# Design review: a minibinder against a Chryseobacterium DUF306 protein

The binder covered a patch of glycine-rich strands and an adjoining methionine-rich loop on a DUF306 domain-containing protein from Chryseobacterium. Glycines leave the backbone open to contact, while methionines offer flexible, nonpolar surface. However reasonable they seem, all structures and binding effects described here were computed, not measured.

Target sequence: MKNLYYYLSALFLFVFLTACKTTPATEQKPTDITGKTWKLTELNGQPIRLKNPKNNPYFKLNTEGMRYEGHAGCNGFGGTFEIKPDMMRIKFNQGMSTMMACEDLETEQLFTKAVLAADNYSVNGNTLTLNKARMAPLAKFVLQP

Starting binder, 73 residues: SERERQRQRLLQQMRRFVRRHGQASEDDLEWFMSPFLSQHVDPEMARELMREFRRMVREEQRRQRRQGGGHPQ

Structure prediction before any mutation:
Amino acid sequence: MKNLYYYLSALFLFVFLTACKTTPATEQKPTDITGKTWKLTELNGQPIRLKNPKNNPYFKLNTEGMRYEGHAGCNGFGGTFEIKPDMMRIKFNQGMSTMMACEDLETEQLFTKAVLAADNYSVNGNTLTLNKARMAPLAKFVLQP
Amino acid sequence: SERERQRQRLLQQMRRFVRRHGQASEDDLEWFMSPFLSQHVDPEMARELMREFRRMVREEQRRQRRQGGGHPQ
């Protein structure tokens, strides 16, 4: 009787030791906004005005490594991001950028500020909106194919 | 030549980039710089500049170790 009890306990422990935690929390499936390129159309409720249309800011969200990348206008930029799609929350972490000047640097600075301030998002058709809390939208983007 | 002027501008930008982001890992620095150069120069120049970039990263890491491995305040 007591020896059978110890064998069952030992077998149960071996099963639990081999059934380690699976699925780290850092791996995420694709969402409606990842793997796509988003081109800026509005900042702080106003259509963007560019001196050079080539400087239109854009980014892409990559699920591999949870990295964002793109151009802020004058400069390339990129870093890591966090997303909770079930709550439509997003955070762009401070990252890296080049240090070039161009005629649309003011737009770049406003764009970078908006992206880093955002804490939630919404998607309506091909339009992405970045928000902070329940304030007016910080930025709007159109999906690029 | 215009190609040489472009090369020198990129080298200067790369030095500033490494100094600004010197606390980032070598992998993150290369992840950023490699596609950036590919968008701005031909593949031969991109490979050459990436070799220079890796040297800049190693020099910055040595500089930080001489400062006691800490980040200046």

The binder's first helix lay along target loop residues M96 to M100, and its second reached across to the strands. Every mutation was made in the binder, and each step was compared with the parent sequence, the best design up to that point.

## 1. Q13->M/F32->N

Binder Q13 rested against target M100, while F32 spanned target G76, F77 and M96 to T98. The variant underperformed in silico and had no reliably modelled binding mode. A small, polar asparagine probably could not replace a ring that bridged strand and loop, though Q13->M may have contributed.

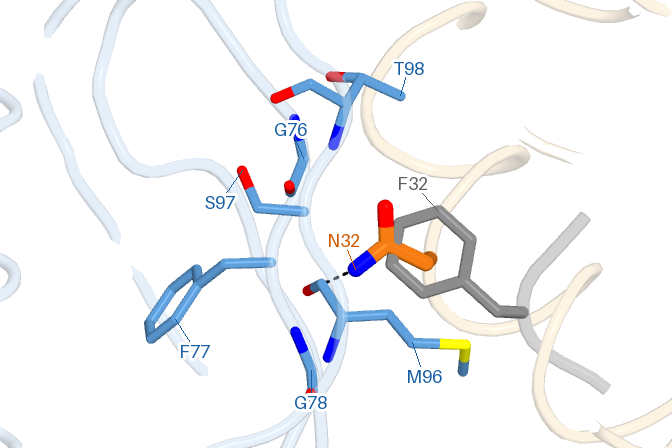
F32->N, with the old side chain gray, the new one orange, and target G76 to G78 and M96 to T98 blue. Throughout, dashed lines are the polar contacts of just the one model drawn; some don't hold up in repeat predictions, and the text doesn't count them.

## 2. F36->S/Q39->D

In the second helix, F36 touched target T98 and M100, and Q39 had no consistent partner. The pair was predicted to impair binding, and the binder's placement became uncertain. Loss of the ring against the loop was a plausible cause, but could not be separated from the added charge.

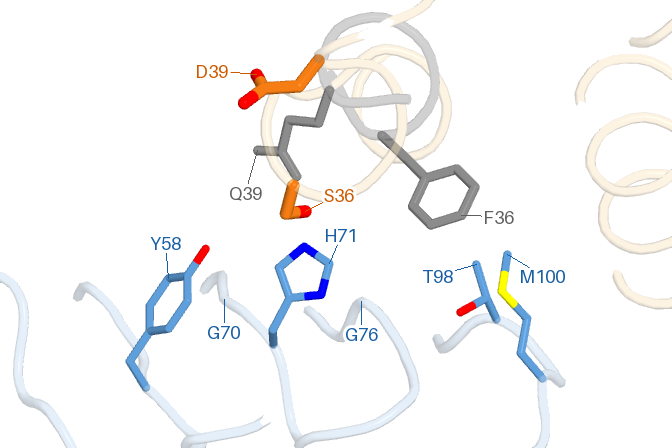
F36->S/Q39->D, overlaid on the parent's pose, with target Y58, G76, T98 and M100.

## 3. L29->W/F36->N

Binder L29 only grazed target M96, whereas F36 leaned on target T98 and M100. This design underperformed in silico, leaving no trustworthy contacts to inspect. Asparagine may have supplied too little nonpolar surface, or tryptophan too much bulk.

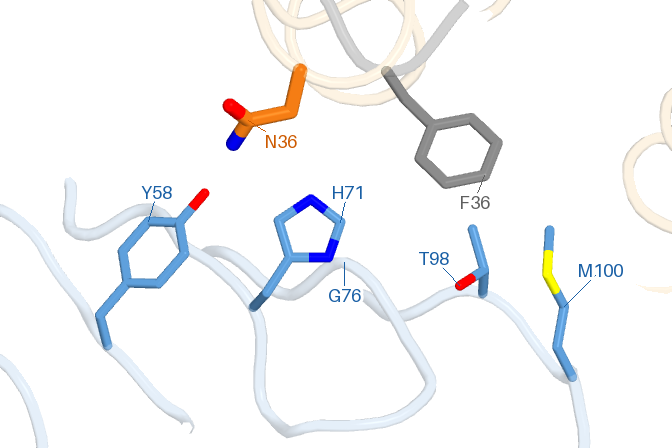
F36->N, overlaid on the parent's pose, with target G76, T98 and M100.

## 4. F32->I/F36->Y

Together, these two phenylalanines covered target G76, F77, M96 to T98 and M100. Replacing both was predicted to impair binding, and no dependable complex emerged. Isoleucine is hydrophobic but branched, so it may have fitted the flat glycine surface poorly; this step did not isolate its effect.

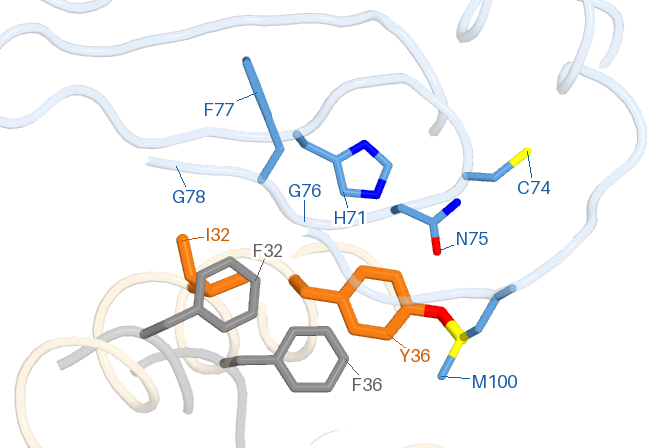
F32->I/F36->Y beside target H71, C74 to G78 and M100.

## 5. R20->Y/H21->Y

On the first helix, R20 lay against target M99, while H21 touched target M96 and hydrogen-bonded to the backbone of target S97. The double tyrosine outperformed the starting design in silico by a wide margin and became the parent sequence.

Both tyrosines kept their predecessors' contacts. Target M99 also gained a backbone hydrogen bond from binder Q13 and contact with binder F17. The broad rings likely suited the methionines and settled the helix against the loop, although neither mutation could be credited alone.

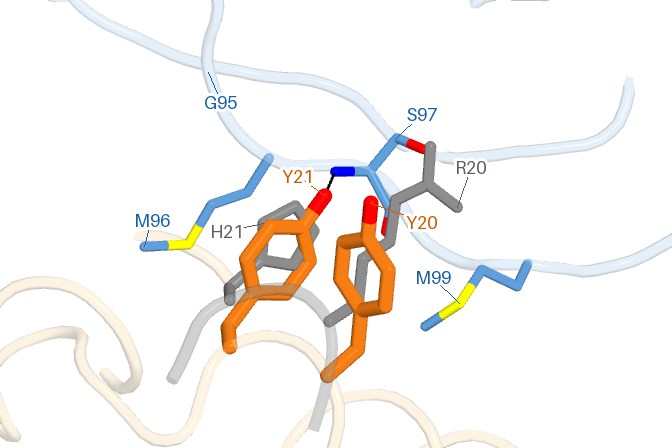
R20->Y/H21->Y with target G95, M96, S97 and M99.

## 6. L29->M/F32->H

In the new parent sequence, L29 skimmed target M96, and F32 covered target G76 to G78 and M96 to T98. The mutations were predicted to impair binding severely. The binder could not be placed with confidence, suggesting that histidine's smaller, more polar ring was a poor substitute for phenylalanine.

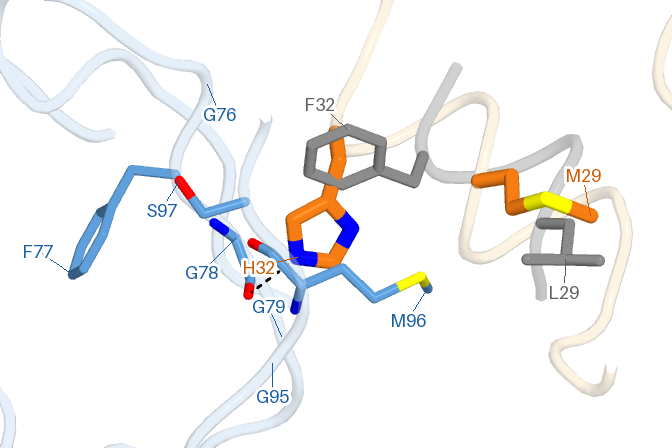
L29->M/F32->H with target G76 to G79 and G95 to S97.

## 7. F32->Y/F36->E

Binder F32 sat between the target's strand and loop, with F36 nearby on target G76, T98 and M100. In silico, the variant greatly underperformed the parent sequence. Its binding geometry was unresolved, but burying a new hydroxyl and a carboxylate could have been costly, since both must shed water.

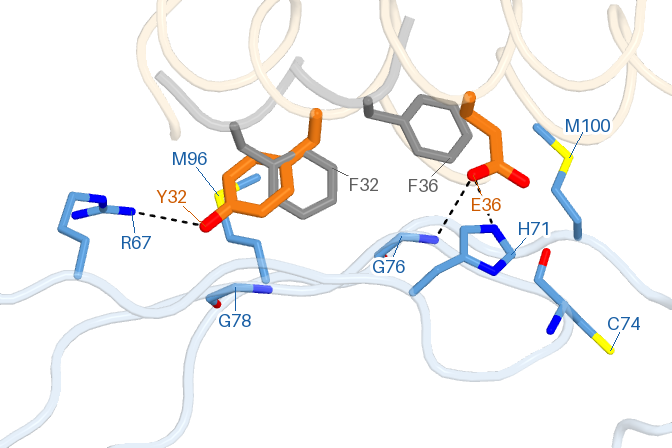
F32->Y/F36->E with target G76, G78, M96 and M100.

## 8. A24->Q/P35->W

A24, in the binder's loop, made no lasting contact, and P35 only brushed target E69. This pair outperformed the parent sequence in silico and was carried forward.

Q24 reached target M96, and W35 spread over target E69, G70 and G76, although a hydrogen bond from binder Q39 to target Y58 disappeared. The flat indole probably suited the exposed glycines, and removing proline may have steadied the second helix. Each mutation's share remained unknown.

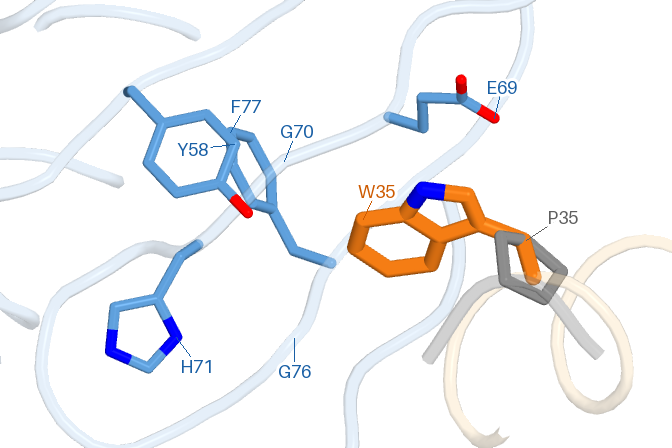
P35->W with target Y58, E69, G70 and G76.

## 9. F17->S/Y21->S

F17 contacted target M96 and S97; Y21 contacted target M96 and M99 and hydrogen-bonded to the S97 backbone. Two serines here were predicted to impair binding.

Both still touched target M96, and binder S17 took over the backbone bond. Binder Q24 shifted to target Q94 and G95, while W31 lost target G78 and F32 lost target T98. The new contacts apparently did not repay the loss of two rings.

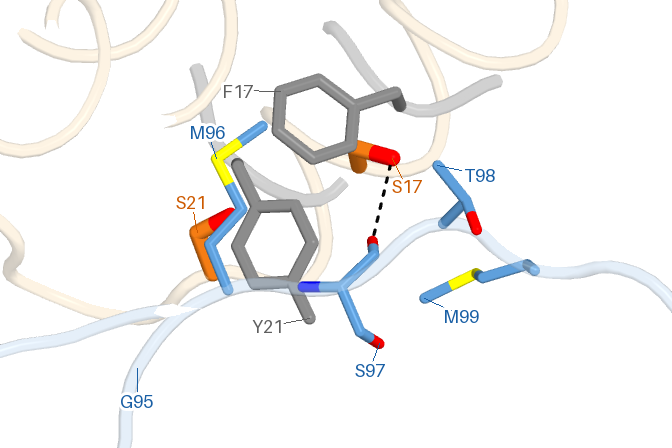
F17->S/Y21->S along target G95 to M99.

## 10. W31->E/F32->Q

W31 lay across target R67, Y68, G78 and G79, next to F32 at the junction of strand and loop. The variant underperformed heavily in silico and yielded no credible arrangement. Glutamate could in principle pair with target R67, but losing adjacent aromatic surfaces probably outweighed any such attraction.

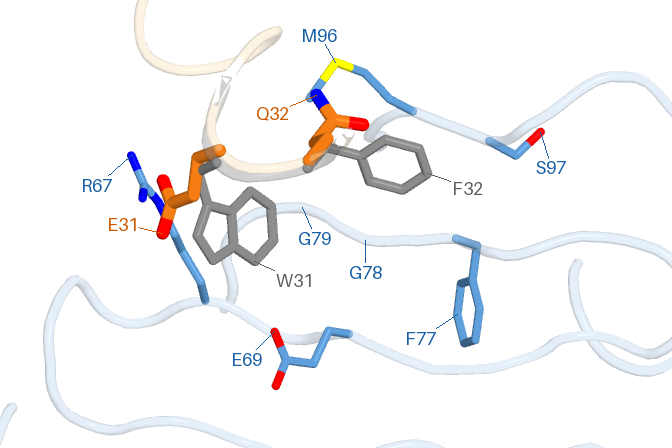
W31->E/F32->Q, overlaid on the parent's pose, with target R67, E69, F77 to G79 and M96.

## 11. F32->Y/F36->Y

Each mutation added a hydroxyl: one to F32, on target G76 to G78 and M96 to T98, and one to F36, on target G76, T98 and M100. Binding was predicted to be strongly impaired.

Y32 hydrogen-bonded to the backbone of target G76 and T98, while Y36 retained only target T98. The new bonds may not have compensated for burying a polar group in a tight space and disturbing the neighbouring ring.

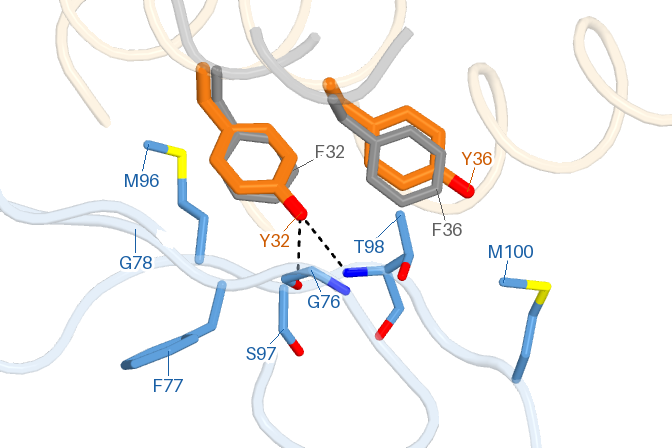
F32->Y/F36->Y with target G76 to G78, M96 to T98 and M100.

## 12. Q24->T/L29->M

Q24 rested on target M96, which L29 scarcely reached. Predicted binding was essentially unchanged, so the parent sequence stayed. T24 and M29 reproduced those contacts, though binder F36 lost target M100. Both mutated positions seemed tolerant, perhaps because they lay at the rim.

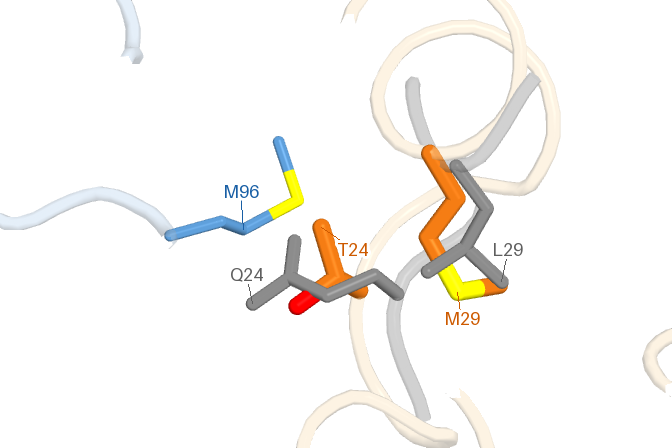
Q24->T/L29->M beside target M96.

## 13. F17->Y/F36->S

F17 met target M96 and S97, and F36 met target G76, T98 and M100. The resulting design underperformed by a large margin in silico. Y17 kept the same partners, but S36 made only glancing contact with target T98, and binder Q13 lost target M100. This pointed to the missing ring at position 36 as the likelier cause.

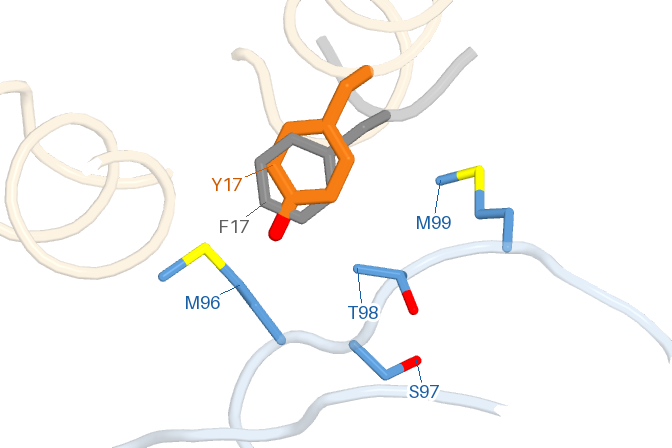
F17->Y with target M96 to M99.

## 14. Y21->N/Q24->M

Both original residues touched target M96, and Y21 also reached target M99 and bonded to the S97 backbone. The variant roughly matched the parent sequence in silico and was not kept.

N21 preserved the hydrogen bond and the M96 contact, and M24 lay on target G95 and M96. Binder F17 gained target T98, while W31, F32 and W35 each gave up some contact. Asparagine's amide could apparently fill tyrosine's polar role.

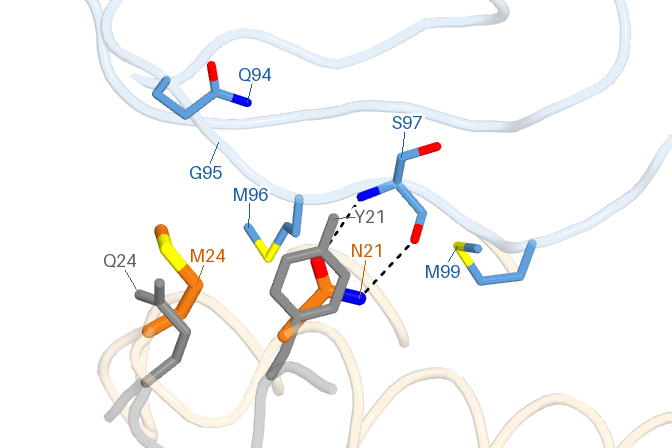
Y21->N/Q24->M with target Q94 to S97 and M99.

## 15. L29->Q/F36->Y

L29 lay at the fringe of target M96, and F36 covered target G76, T98 and M100. The pair made little difference to predicted binding, and the parent sequence was retained. Q29 stayed peripheral, Y36 held target G76 and T98, and binder R16 gained a hydrogen bond to the backbone of target M99. Position 36 seemed to have room for a hydroxyl on its ring.

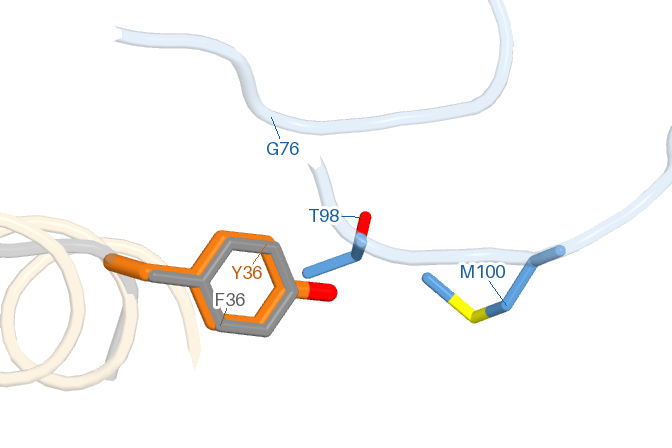
F36->Y with target G76, T98 and M100.

## 16. Q13->M/R16->L

Q13 contacted target M100, while R16 lightly touched target M99. The design performed on a par with the parent sequence in silico and was set aside. M13 reached target T98 and M100, and L16 settled against target M99. Their added nonpolar contact may have been too exposed to matter.

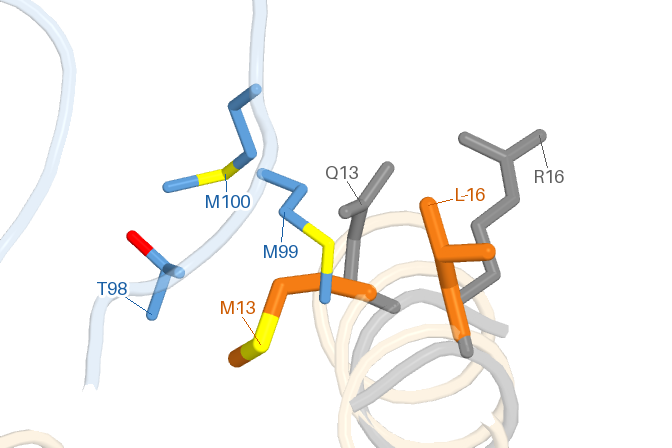
Q13->M/R16->L with target T98, M99 and M100.

## 17. L10->Q/F36->Y

L10, in the first helix, had no regular contact with the target; F36 sat on target G76, T98 and M100. Together, the mutations were predicted to improve binding, and both entered the parent sequence.

Q10 remained off the interface, and Y36 touched target G76 and T98, so the contacts did not explain the gain. Because F36->Y had been neutral alongside L29->Q, an indirect effect of Q10 was possible, as was an offsetting cost of Q29 in step 15.

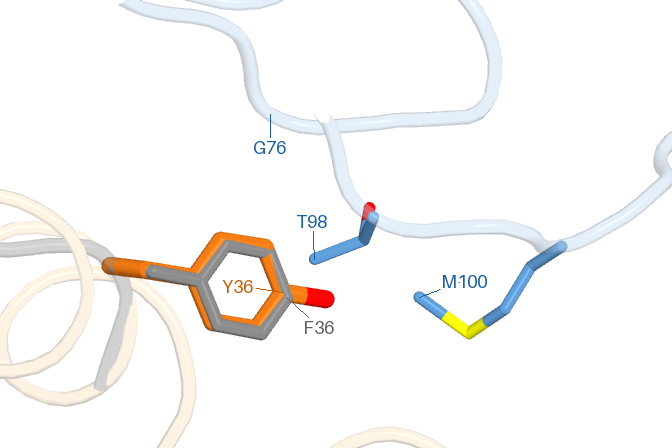
F36->Y beside target G76, T98 and M100.

## 18. Y21->A/L29->I

Y21 leaned on target M96 and bonded to the backbone of target S97, while L29 just reached M96. This variant underperformed the parent sequence in silico. A21 had no stable partner, I29 remained marginal, and binder F32 and W35 lost target S97 and G76, respectively. Alanine's lack of reach and of a hydrogen-bonding side chain was the likely cause.

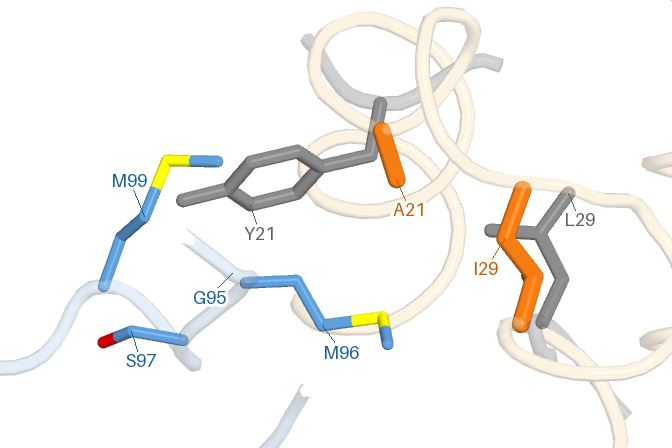
Y21->A/L29->I with target G95, M96, S97 and M99.

## 19. Y21->N/S34->R

Y21 engaged target M96 and the S97 backbone, whereas S34, in the second helix, had no persistent contact. Predicted binding stayed about level, and the parent sequence stood.

N21 kept both interactions, and R34 found no partner. Binder F32 and W35 lost the same contacts as in step 18, which suggested that the earlier setback came from position 21's own lost interactions.

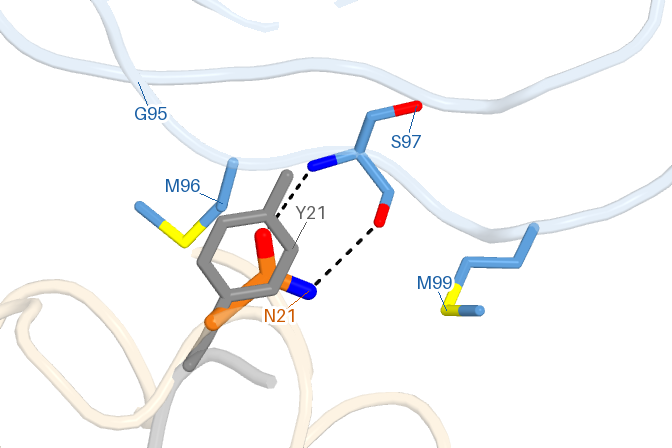
Y21->N with target G95, M96, S97 and M99.

## The best design

The design from step 17 was the best overall, far outperforming the start in silico with a confidently predicted interface. It carried L10->Q/R20->Y/H21->Y/A24->Q/P35->W/F36->Y.

Final sequence: SERERQRQRQLQQMRRFVRYYGQQSEDDLEWFMSWYLSQHVDPEMARELMREFRRMVREEQRRQRRQGGGHPQ

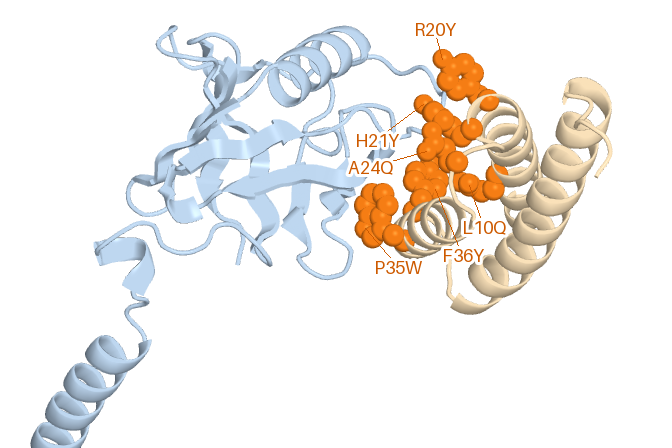
The whole final complex, with the target pale blue, the binder pale orange and side chains that differ from the start as orange spheres.

## What this target wants from a binder

The predictions favored an aromatic face on the binder's second helix: F32 between strand and loop, W31 over target R67 to E69, W35 over the exposed glycines, and phenylalanine or tyrosine at position 36 against target T98. Binder D28 formed a salt bridge with target R67, though its importance was not tested.

Along the target's methionine loop, they favored binder F17 and Y20, plus a side chain at position 21 that could both touch target M96 and hydrogen-bond to the S97 backbone, as tyrosine and asparagine did. Binder positions 13, 16, 24 and 29 appeared more permissive.

The predictions argued against alanine at position 21, paired serines at 17 and 21, and small polar or acidic residues at 36. Above all, they favored keeping F32: although it was never mutated alone, every variant that replaced it, even with tyrosine, underperformed in silico.